Target, isochorismatase from Corynebacterium: MATVDEVIHNITAKVADMLGVTPESIDPEEELFDQGLDSVRLMDLVTEIRNQGFDVDFADLAEDSRLSAWRAELEEAA

Starting nanobody (VHH), numbered sequentially along the chain: QVQLQESGGGLVQPGGSLRLSCAASGRTSGIALMSWFRQAPGKEREFVAVALVRTGRTFYADSVQGRFTVSRDDAKNTVYLQMNSLKPEDTAVYYCAILVRRGSGGYVNYWGQGTQVTVSA

In silico complex, binder last:
């Protein structure tokens, strides 16, 4: 089972690849929707998080798409 | 089990405006977000705008920020796209999409048939 840190690291890398940027350039306090994410890619990310064993809800992650907020959601689900 | 009906597309001159509508009908409970995408000839479909249902927050692709506005009429399960200051590069088929919760943790995308927007002198 992946830890929250491992999941956030993997998701950040996947987001960076999706957006064509480096993982270090992604601001965890900015909405991913403001950084170019869309609902289709968001669904892929949520699916990955759930595949790693975290029972998170798409609507919760969509309504606050900051990686810092997602980390908090994952910690609550852990 | 959801049908999306788009309307409002057409031909417009640069600098003009159009308002697109997308009405959702059928089993519409559980809509989490409503989006607009577009596809220009020879290009991949790209994101335009999204409206989040719970908070009403909206987000836009950089290429349309400040020119396009997405809004909703929750009573009618309808999303709108107001397009101002249109440019030739906005020429595309515009698609409505909604994401609907179906069961525990499951979500389904429903797509409309698309409406043509052409911006030409």
């Amino acid at each position: 089972m992946a830890t929250v840190d491992e999941v956030i690291h993997n998701i950040t890398a996947k987001v960076a690849d999706m957006l064509g940027v480096t993982p270090e350039s992604i601001d965890p306090e900015e909405e991913l929707f403001d950084q170019g994410l869309d609902s289709v890619r968001l669904m892929d990310l949520v699916t990955e998080i759930r595949n790693q064993g975290f029972d998170v809800d798409f609507a919760d992650l969509a309504e606050d798409s900051r990686l810092s907020a997602w980390r908090a959601e994952l910690e609550e689900a852990a | 089990q959801v049908q999306l009906q788009e309307s409002g597309g057409g031909l417009v001159q640069p600098g003009g405006s159009l308002r697109l509508s997308c009405a959702a009908s059928g089993r519409t409970s559980g809509i989490a977000l409503m989006s607009w995408f577009r596809q220009a000839p020879g290009k991949e479909r790209e994101f335009v705008a999204v409206a989040l249902v719970r908070t009403g927050r909206t987000f836009y692709a950089d290429s349309v920020q400040g020119r396009f506005t997405v809004s909703r009429d929750d009573a009618k399960n309808t999303v709108y796209l107001q397009m101002n200051s249109l440019k030739p590069e906005d020429t595309a088929v515009y698609y409505c999409a909604i994401l609907v919760r179906r069961g525990s943790g499951g979500y389904v995308n429903y797509w409309g048939q698309g409406t043509q927007v052409t911006v030409s002198a």

All structures and all changes in binding described here were computed predictions, and none was checked by experiment.

Round 1 made two swaps in the binder's CDR1, L33Q and S35D, and the result was far inferior to the starting design by the score. L33 had rested against target S39 and F58, while S35 only grazed target S39. The variant had no reliable pose, so its contacts were unknown. A polar amide beside an aromatic ring and a new charge in a sheltered spot could each have been costly.

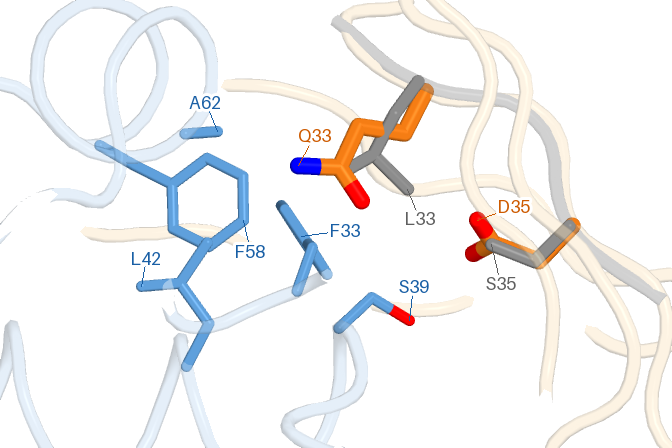
L33Q and S35D overlaid on the earlier pose near target S39 and F58, with old side chains gray, new ones orange and target residues blue. In every panel, a dashed line is a polar contact in that particular model; the text goes by what most predictions agree on, which may be fewer bonds.

Round 2 tried V50A and T55S in CDR2, which also proved far inferior by the score. V50 had touched target F33, and T55 had lain against target E63 and hydrogen bonded to it. The variant could not be placed with confidence. Serine keeps a hydroxyl, whereas alanine gives up much of valine's nonpolar surface, so lost packing on target F33 seemed the likelier cause.

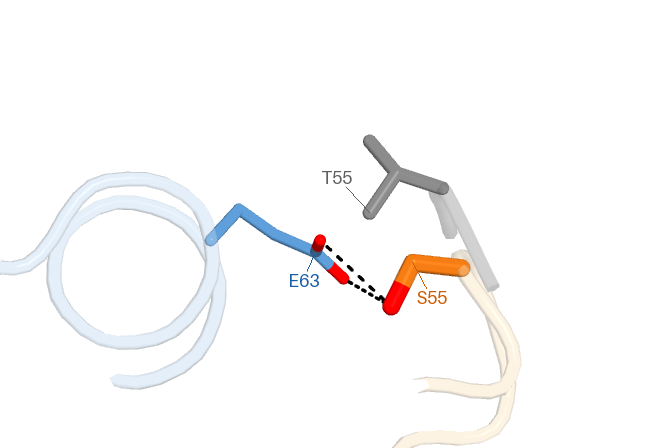
The T55S swap beside target E63.

In round 3, the CDR3 swaps R101K and Y107H left the design far inferior to the parent sequence by the score. R101 had formed a salt bridge with target D57, and Y107 had hydrogen bonded to that same aspartate while covering target M43 and F58. No dependable complex emerged. Although the swaps preserved a positive charge and a ring, both side chains became shorter and may no longer have reached their partners.

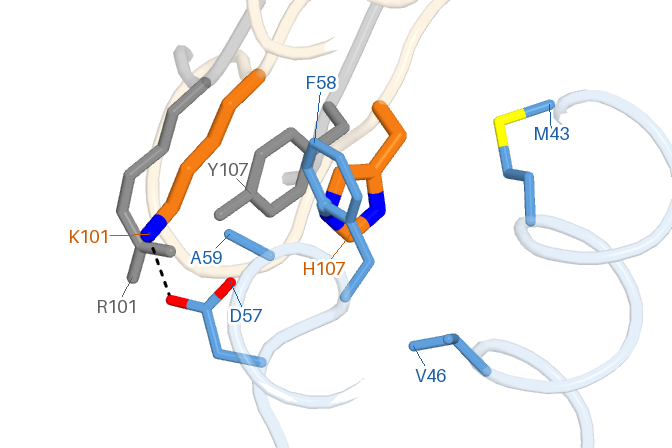
R101K and Y107H with target M43, D57 and F58.

Round 4 paired L33F in CDR1 with V50H in CDR2, and by the score the pair was inferior. The leucine had contacted target S39 and F58, and the valine target F33. The new pose was uncertain, but two rings in place of two aliphatic side chains may have crowded this surface, with histidine also adding polarity.

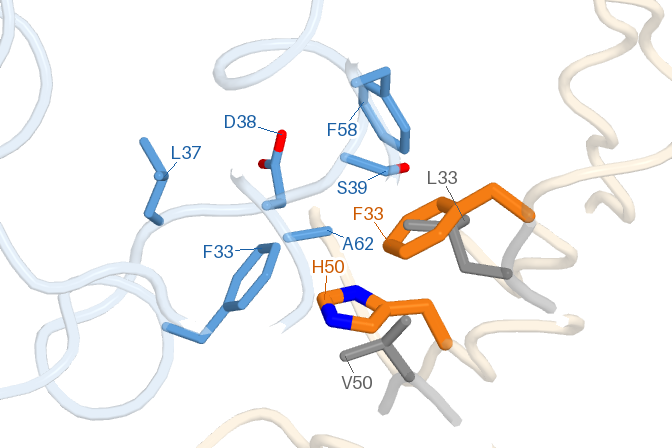
Binder swaps L33F and V50H among target F33, S39 and F58.

Round 5 introduced S104D and N109Q in CDR3, giving a design that was superior by the score. S104 had only brushed target R50, and D104 made no lasting contact, so the model offered no support for a new salt bridge. N109 had scarcely reached target V40, whereas Q109 hydrogen bonded to target S39 and lay against M43. Glutamine's extra methylene plausibly supplied the reach, although neither swap was tested alone. Both were carried into the parent sequence.

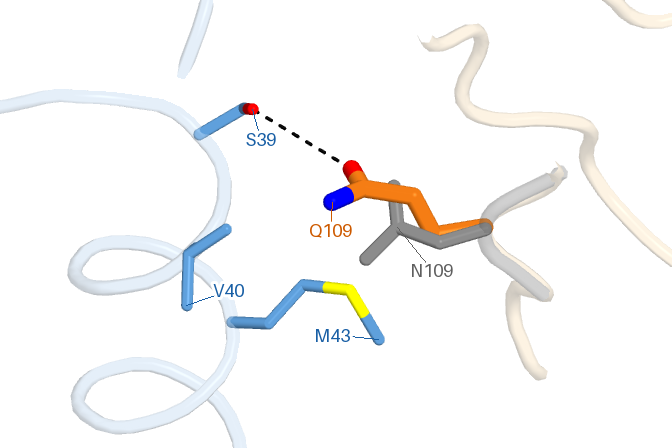
N109Q alongside target S39, V40 and M43.

Round 6 combined L52D in CDR2 with Q109E in CDR3. Against the new parent sequence, this was far inferior by the score. L52 had nestled against target F33, A62 and E63, and Q109 had engaged target S39 and M43. The variant found no convincing pose. Two more carboxylates probably suited this acidic site poorly, especially one that replaced a hydrophobic contact next to target E63.

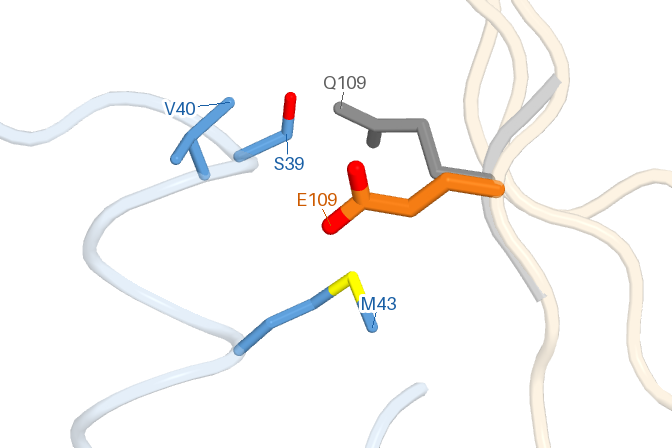
Q109E overlaid on the earlier pose, with target S39, V40 and M43.

With L52W and F59N, both in CDR2, round 7 came out far inferior by the score. Both original residues had leaned on target F33, and binder F59 had also spanned target E31 and D34. No trustworthy model showed the replacements in contact. Tryptophan may have been too bulky for the leucine's space, while asparagine could offer little of the phenyl ring's broad face.

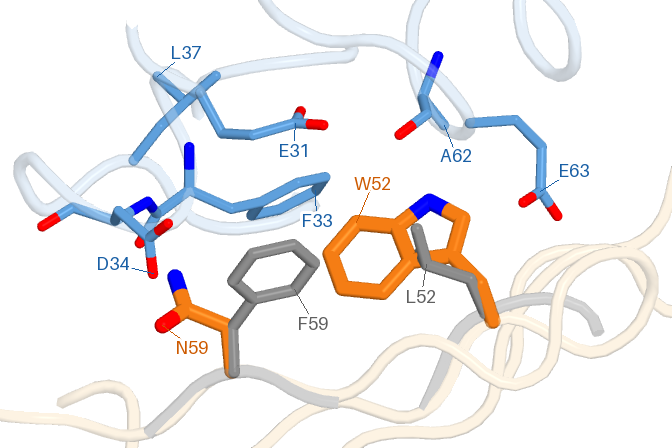
L52W and F59N overlaid on the earlier pose, near target E31, F33, D34 and E63.

Round 8 brought T55P in CDR2 and L99D in CDR3, and the score marked the variant as far inferior. T55 had hydrogen bonded to target E63, and L99 had sat on target M43 and F58. The binding mode was left unresolved, but chemistry suggested two problems. Proline has neither a hydroxyl nor a backbone NH to donate, and aspartate would have to shed water to lie on a nonpolar patch.

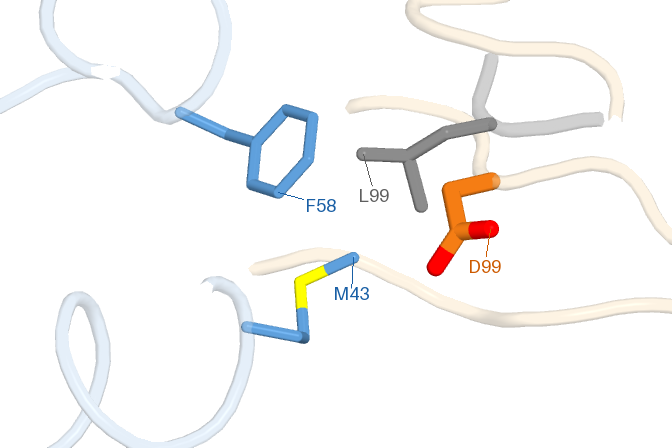
L99D facing target M43 and F58.

The swaps of round 9, R54K and F59M in CDR2, were far inferior to the parent sequence by the score. K54 kept the salt bridge to target D60 and still touched E63, but lost the backbone hydrogen bond to that glutamate. M59 reached only target F33, where the ring had also covered E31 and D34. Nearby, binder V50 and L52 came away from target F33, and binder R57 stopped packing against target E31, though it gained a hydrogen bond to the E63 backbone. Two mild substitutions thus appeared to loosen much of the loop.

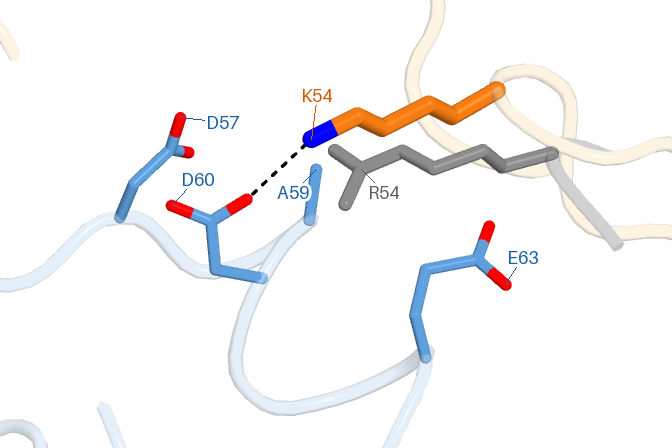
R54K near target D60 and E63.

Round 10 placed glutamine in CDR1 and CDR3 through L33Q and L99Q, with a far inferior result by the score. The two leucines had shared target F58, with L33 also meeting target S39 and L99 meeting target M43. The variant lacked a credible pose. Since glutamine is not much different from leucine in volume, lost hydrophobic character was the simplest explanation.

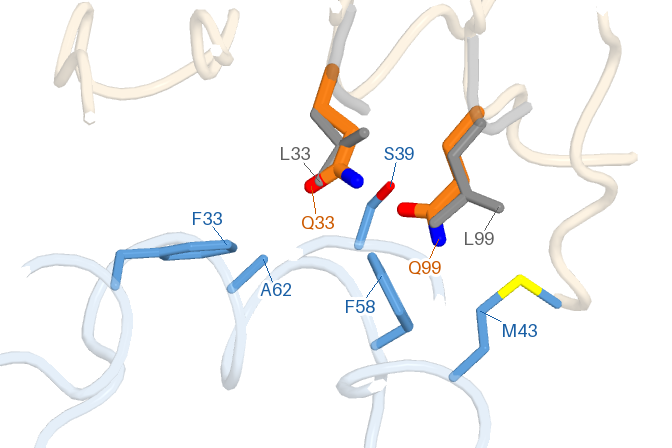
L33Q and L99Q overlaid on the earlier pose, around target S39, M43 and F58.

For round 11 the swaps were L52I in CDR2 and L99F in CDR3, and the score rated the design superior. F99 retained the leucine's contacts with target M43 and F58 and added S39 and V40. I52 held on to target E63 but gave up F33 and A62. Elsewhere, binder L33 shifted from target S39 and F58 to A62, R54 traded its backbone hydrogen bond with target E63 for a salt bridge, and R101 settled against target D57. Wider coverage by the phenyl ring may have outweighed the losses at position 52. Both swaps entered the parent sequence.

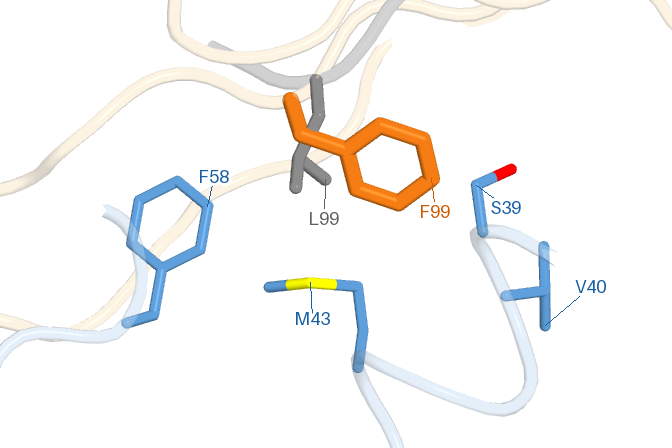
L99F with target S39, V40, M43 and F58.

Round 12 tested S35R in CDR1 with F99Y in CDR3. By the score, it was far inferior. In the parent sequence, S35 had hydrogen bonded to target S39, at the edge of the patch covered by F99. No firm pose was obtained for the variant. Arginine probably needed much more room than serine, and the tyrosine hydroxyl may have lacked space or a partner.

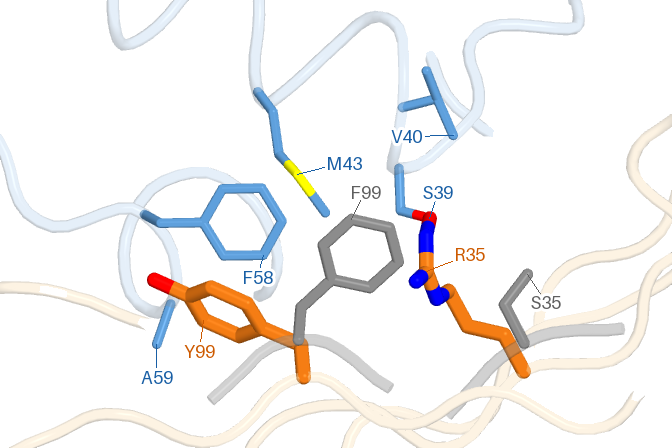
S35R and F99Y beside target S39, V40, M43 and F58.

Round 13 applied I52L and T55S in CDR2 and yielded a design far superior by the score. The restored leucine touched target A62 as well as E63. T55 had by then been barely in reach of target E63, whereas S55 made two kinds of hydrogen bond to it, one involving the backbone. In CDR1, A32 met target A59, and L33 returned from target A62 to S39 and F58. Binder R54 lost its salt bridge to target E63, and R57 its packing against target E31.

The pair seemed to seat both loops better, though the credit could not be divided. Serine was evidently acceptable at position 55 in this setting, which pointed further toward V50A as the trouble in round 2. This design became the parent sequence.

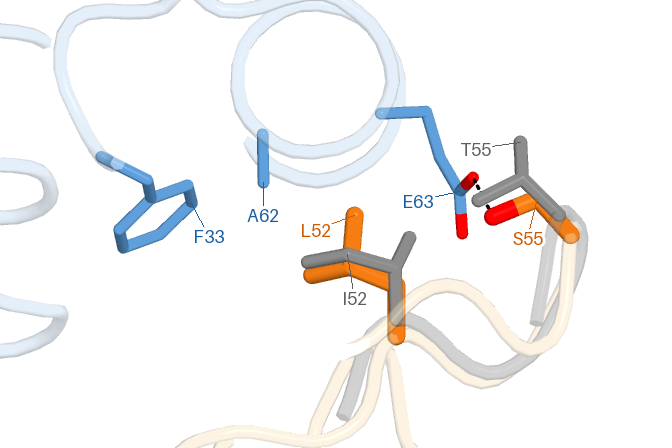
I52L and T55S near target F33, A62 and E63.

In round 14, L33Q in CDR1 and F99S in CDR3 made the design far inferior by the score. The binder adopted a different pose. Q33 lay against target A59 instead of S39 and F58, and S99 hydrogen bonded to target D57, abandoning the S39, V40, M43 and F58 patch. Removing both nonpolar side chains probably took away what had held the original orientation.

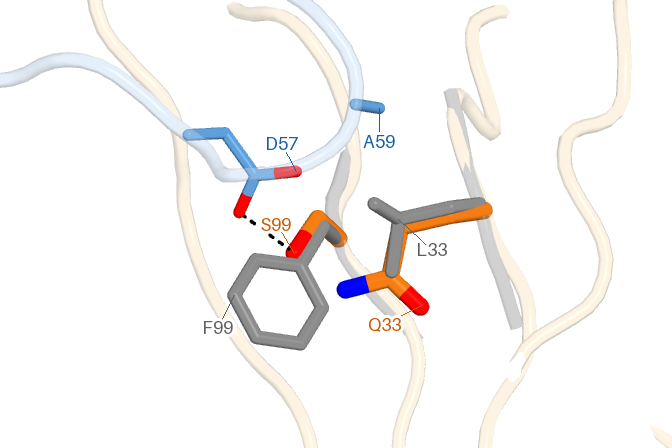
L33Q and F99S with target D57 and A59, the old binder overlaid on the new pose.

Round 15 joined L33P in CDR1 to F59D in CDR2, a combination far inferior by the score. L33 had covered target S39 and F58, and binder F59 had covered target E31, F33 and D34. The new contacts could not be established. Proline may have distorted CDR1, and aspartate would have faced two target carboxylates where an uncharged ring had fitted.

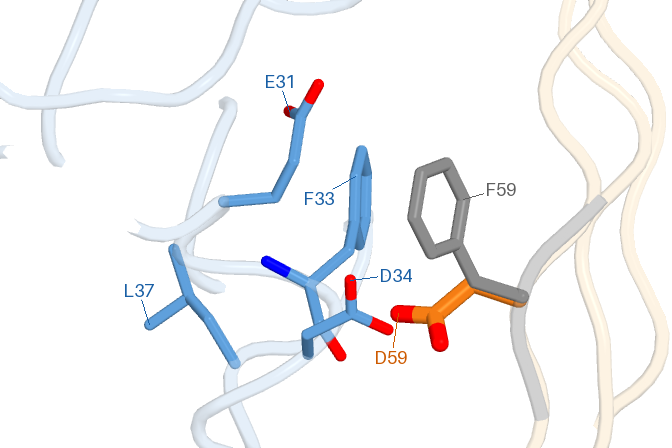
F59D overlaid on the earlier pose, next to target E31, F33 and D34.

R57I and F59S, both in CDR2, made up round 16 and were far inferior by the score. Binder R57 had formed a salt bridge with target E31 and a hydrogen bond to the backbone of target E63, neither of which an isoleucine side chain can make. Serine also removed the ring that lay on target F33. With no settled pose, either loss could have accounted for the drop.

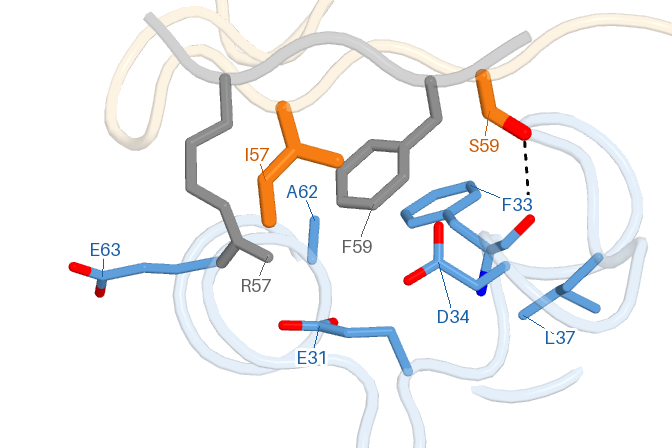
R57I and F59S among target E31, F33, D34 and E63.

Round 17 made the CDR2 swaps V53I and R57K and finished about level with the parent sequence by the score. I53, like the valine, only skimmed target E63. K57 reproduced both the salt bridge to target E31 and the hydrogen bond to the E63 backbone, suggesting that either long, positive side chain could serve there. Neither swap was carried forward.

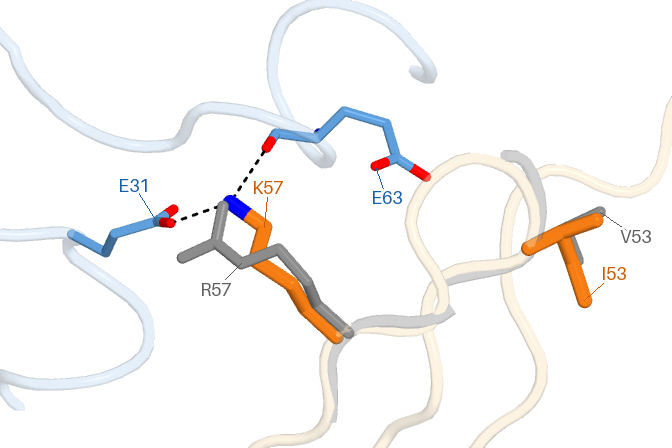
V53I and R57K with target E31 and E63.

Round 18 put L52Q in CDR2 together with F99W in CDR3, and the variant was far inferior by the score. L52 had rested on target A62 and E63, and F99 on the patch around target M43 and F58. The prediction gave no reliable arrangement. An indole may have overfilled the space that suited a phenyl ring, while glutamine made position 52 polar.

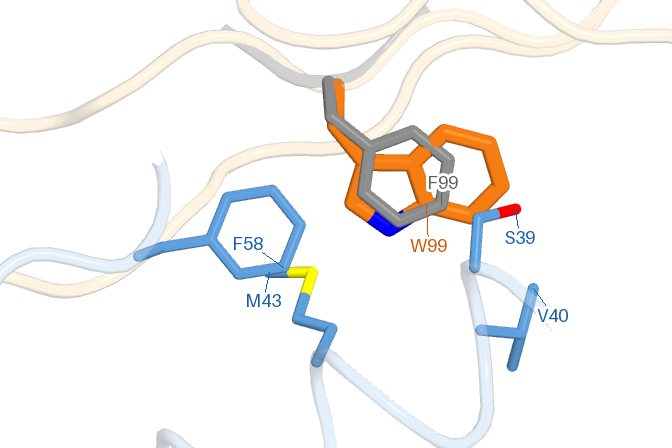
F99W overlaid on the earlier pose, with target S39, V40, M43 and F58.

In round 19, S55Y in CDR2 and F99I in CDR3 gave a design inferior by the score. Y55 leaned on target E63 without the serine's hydrogen bonds. I99 kept target S39, M43 and F58 but fell short of V40. Binder A32 also lost touch with target A59, and Q109 with target M43. Keeping a nonpolar residue at position 99 may have limited the damage.

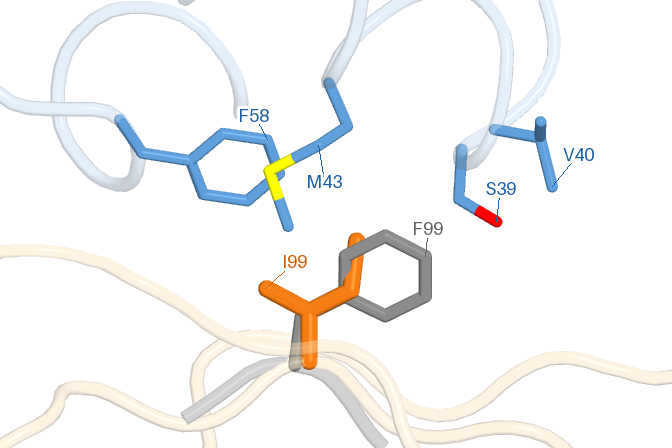
F99I against target S39, V40, M43 and F58.

The best design overall came from round 13 and was far superior to the start by the score. It carried T55S, L99F, S104D and N109Q, and its interface was modelled with confidence.

Final sequence: QVQLQESGGGLVQPGGSLRLSCAASGRTSGIALMSWFRQAPGKEREFVAVALVRSGRTFYADSVQGRFTVSRDDAKNTVYLQMNSLKPEDTAVYYCAIFVRRGDGGYVQYWGQGTQVTVSA

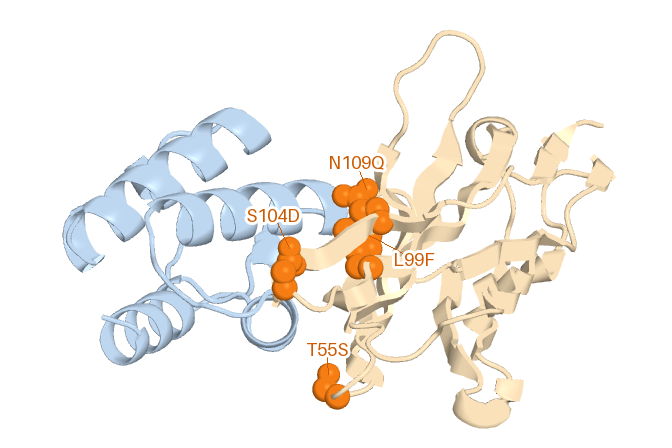
The whole final complex, with the target pale blue, the binder pale orange and side chains that differ from the start as orange spheres.

Overall, the predictions favored a binder that covered two nonpolar patches and met the surrounding acids with positive charges and hydrogen bond donors. On the patch formed by target V40, M43 and F58, the preferred binder residues were phenylalanine at 99 and leucine at 33, supported by Y107 and Q109, with a small S35 bonding to target S39. Framework F37, F47 and W111 covered target D38 and V40 between them but were never varied. Around target F33 and A62, the favored binder set was V50, L52 and an aromatic F59.

Among the polar contacts, the predictions favored binder R54 for target D60, R101 and Y107 for target D57, arginine or lysine at 57 for target E31, and a small hydroxyl side chain at 55 for target E63. They disfavored designs with polar or acidic residues at binder positions 33, 52, 59 and 99, bulky ones at 35 and 52, or rings larger than phenyl at 99. Because every swap came with a partner, these preferences remained inferences, best supported where different pairings agreed.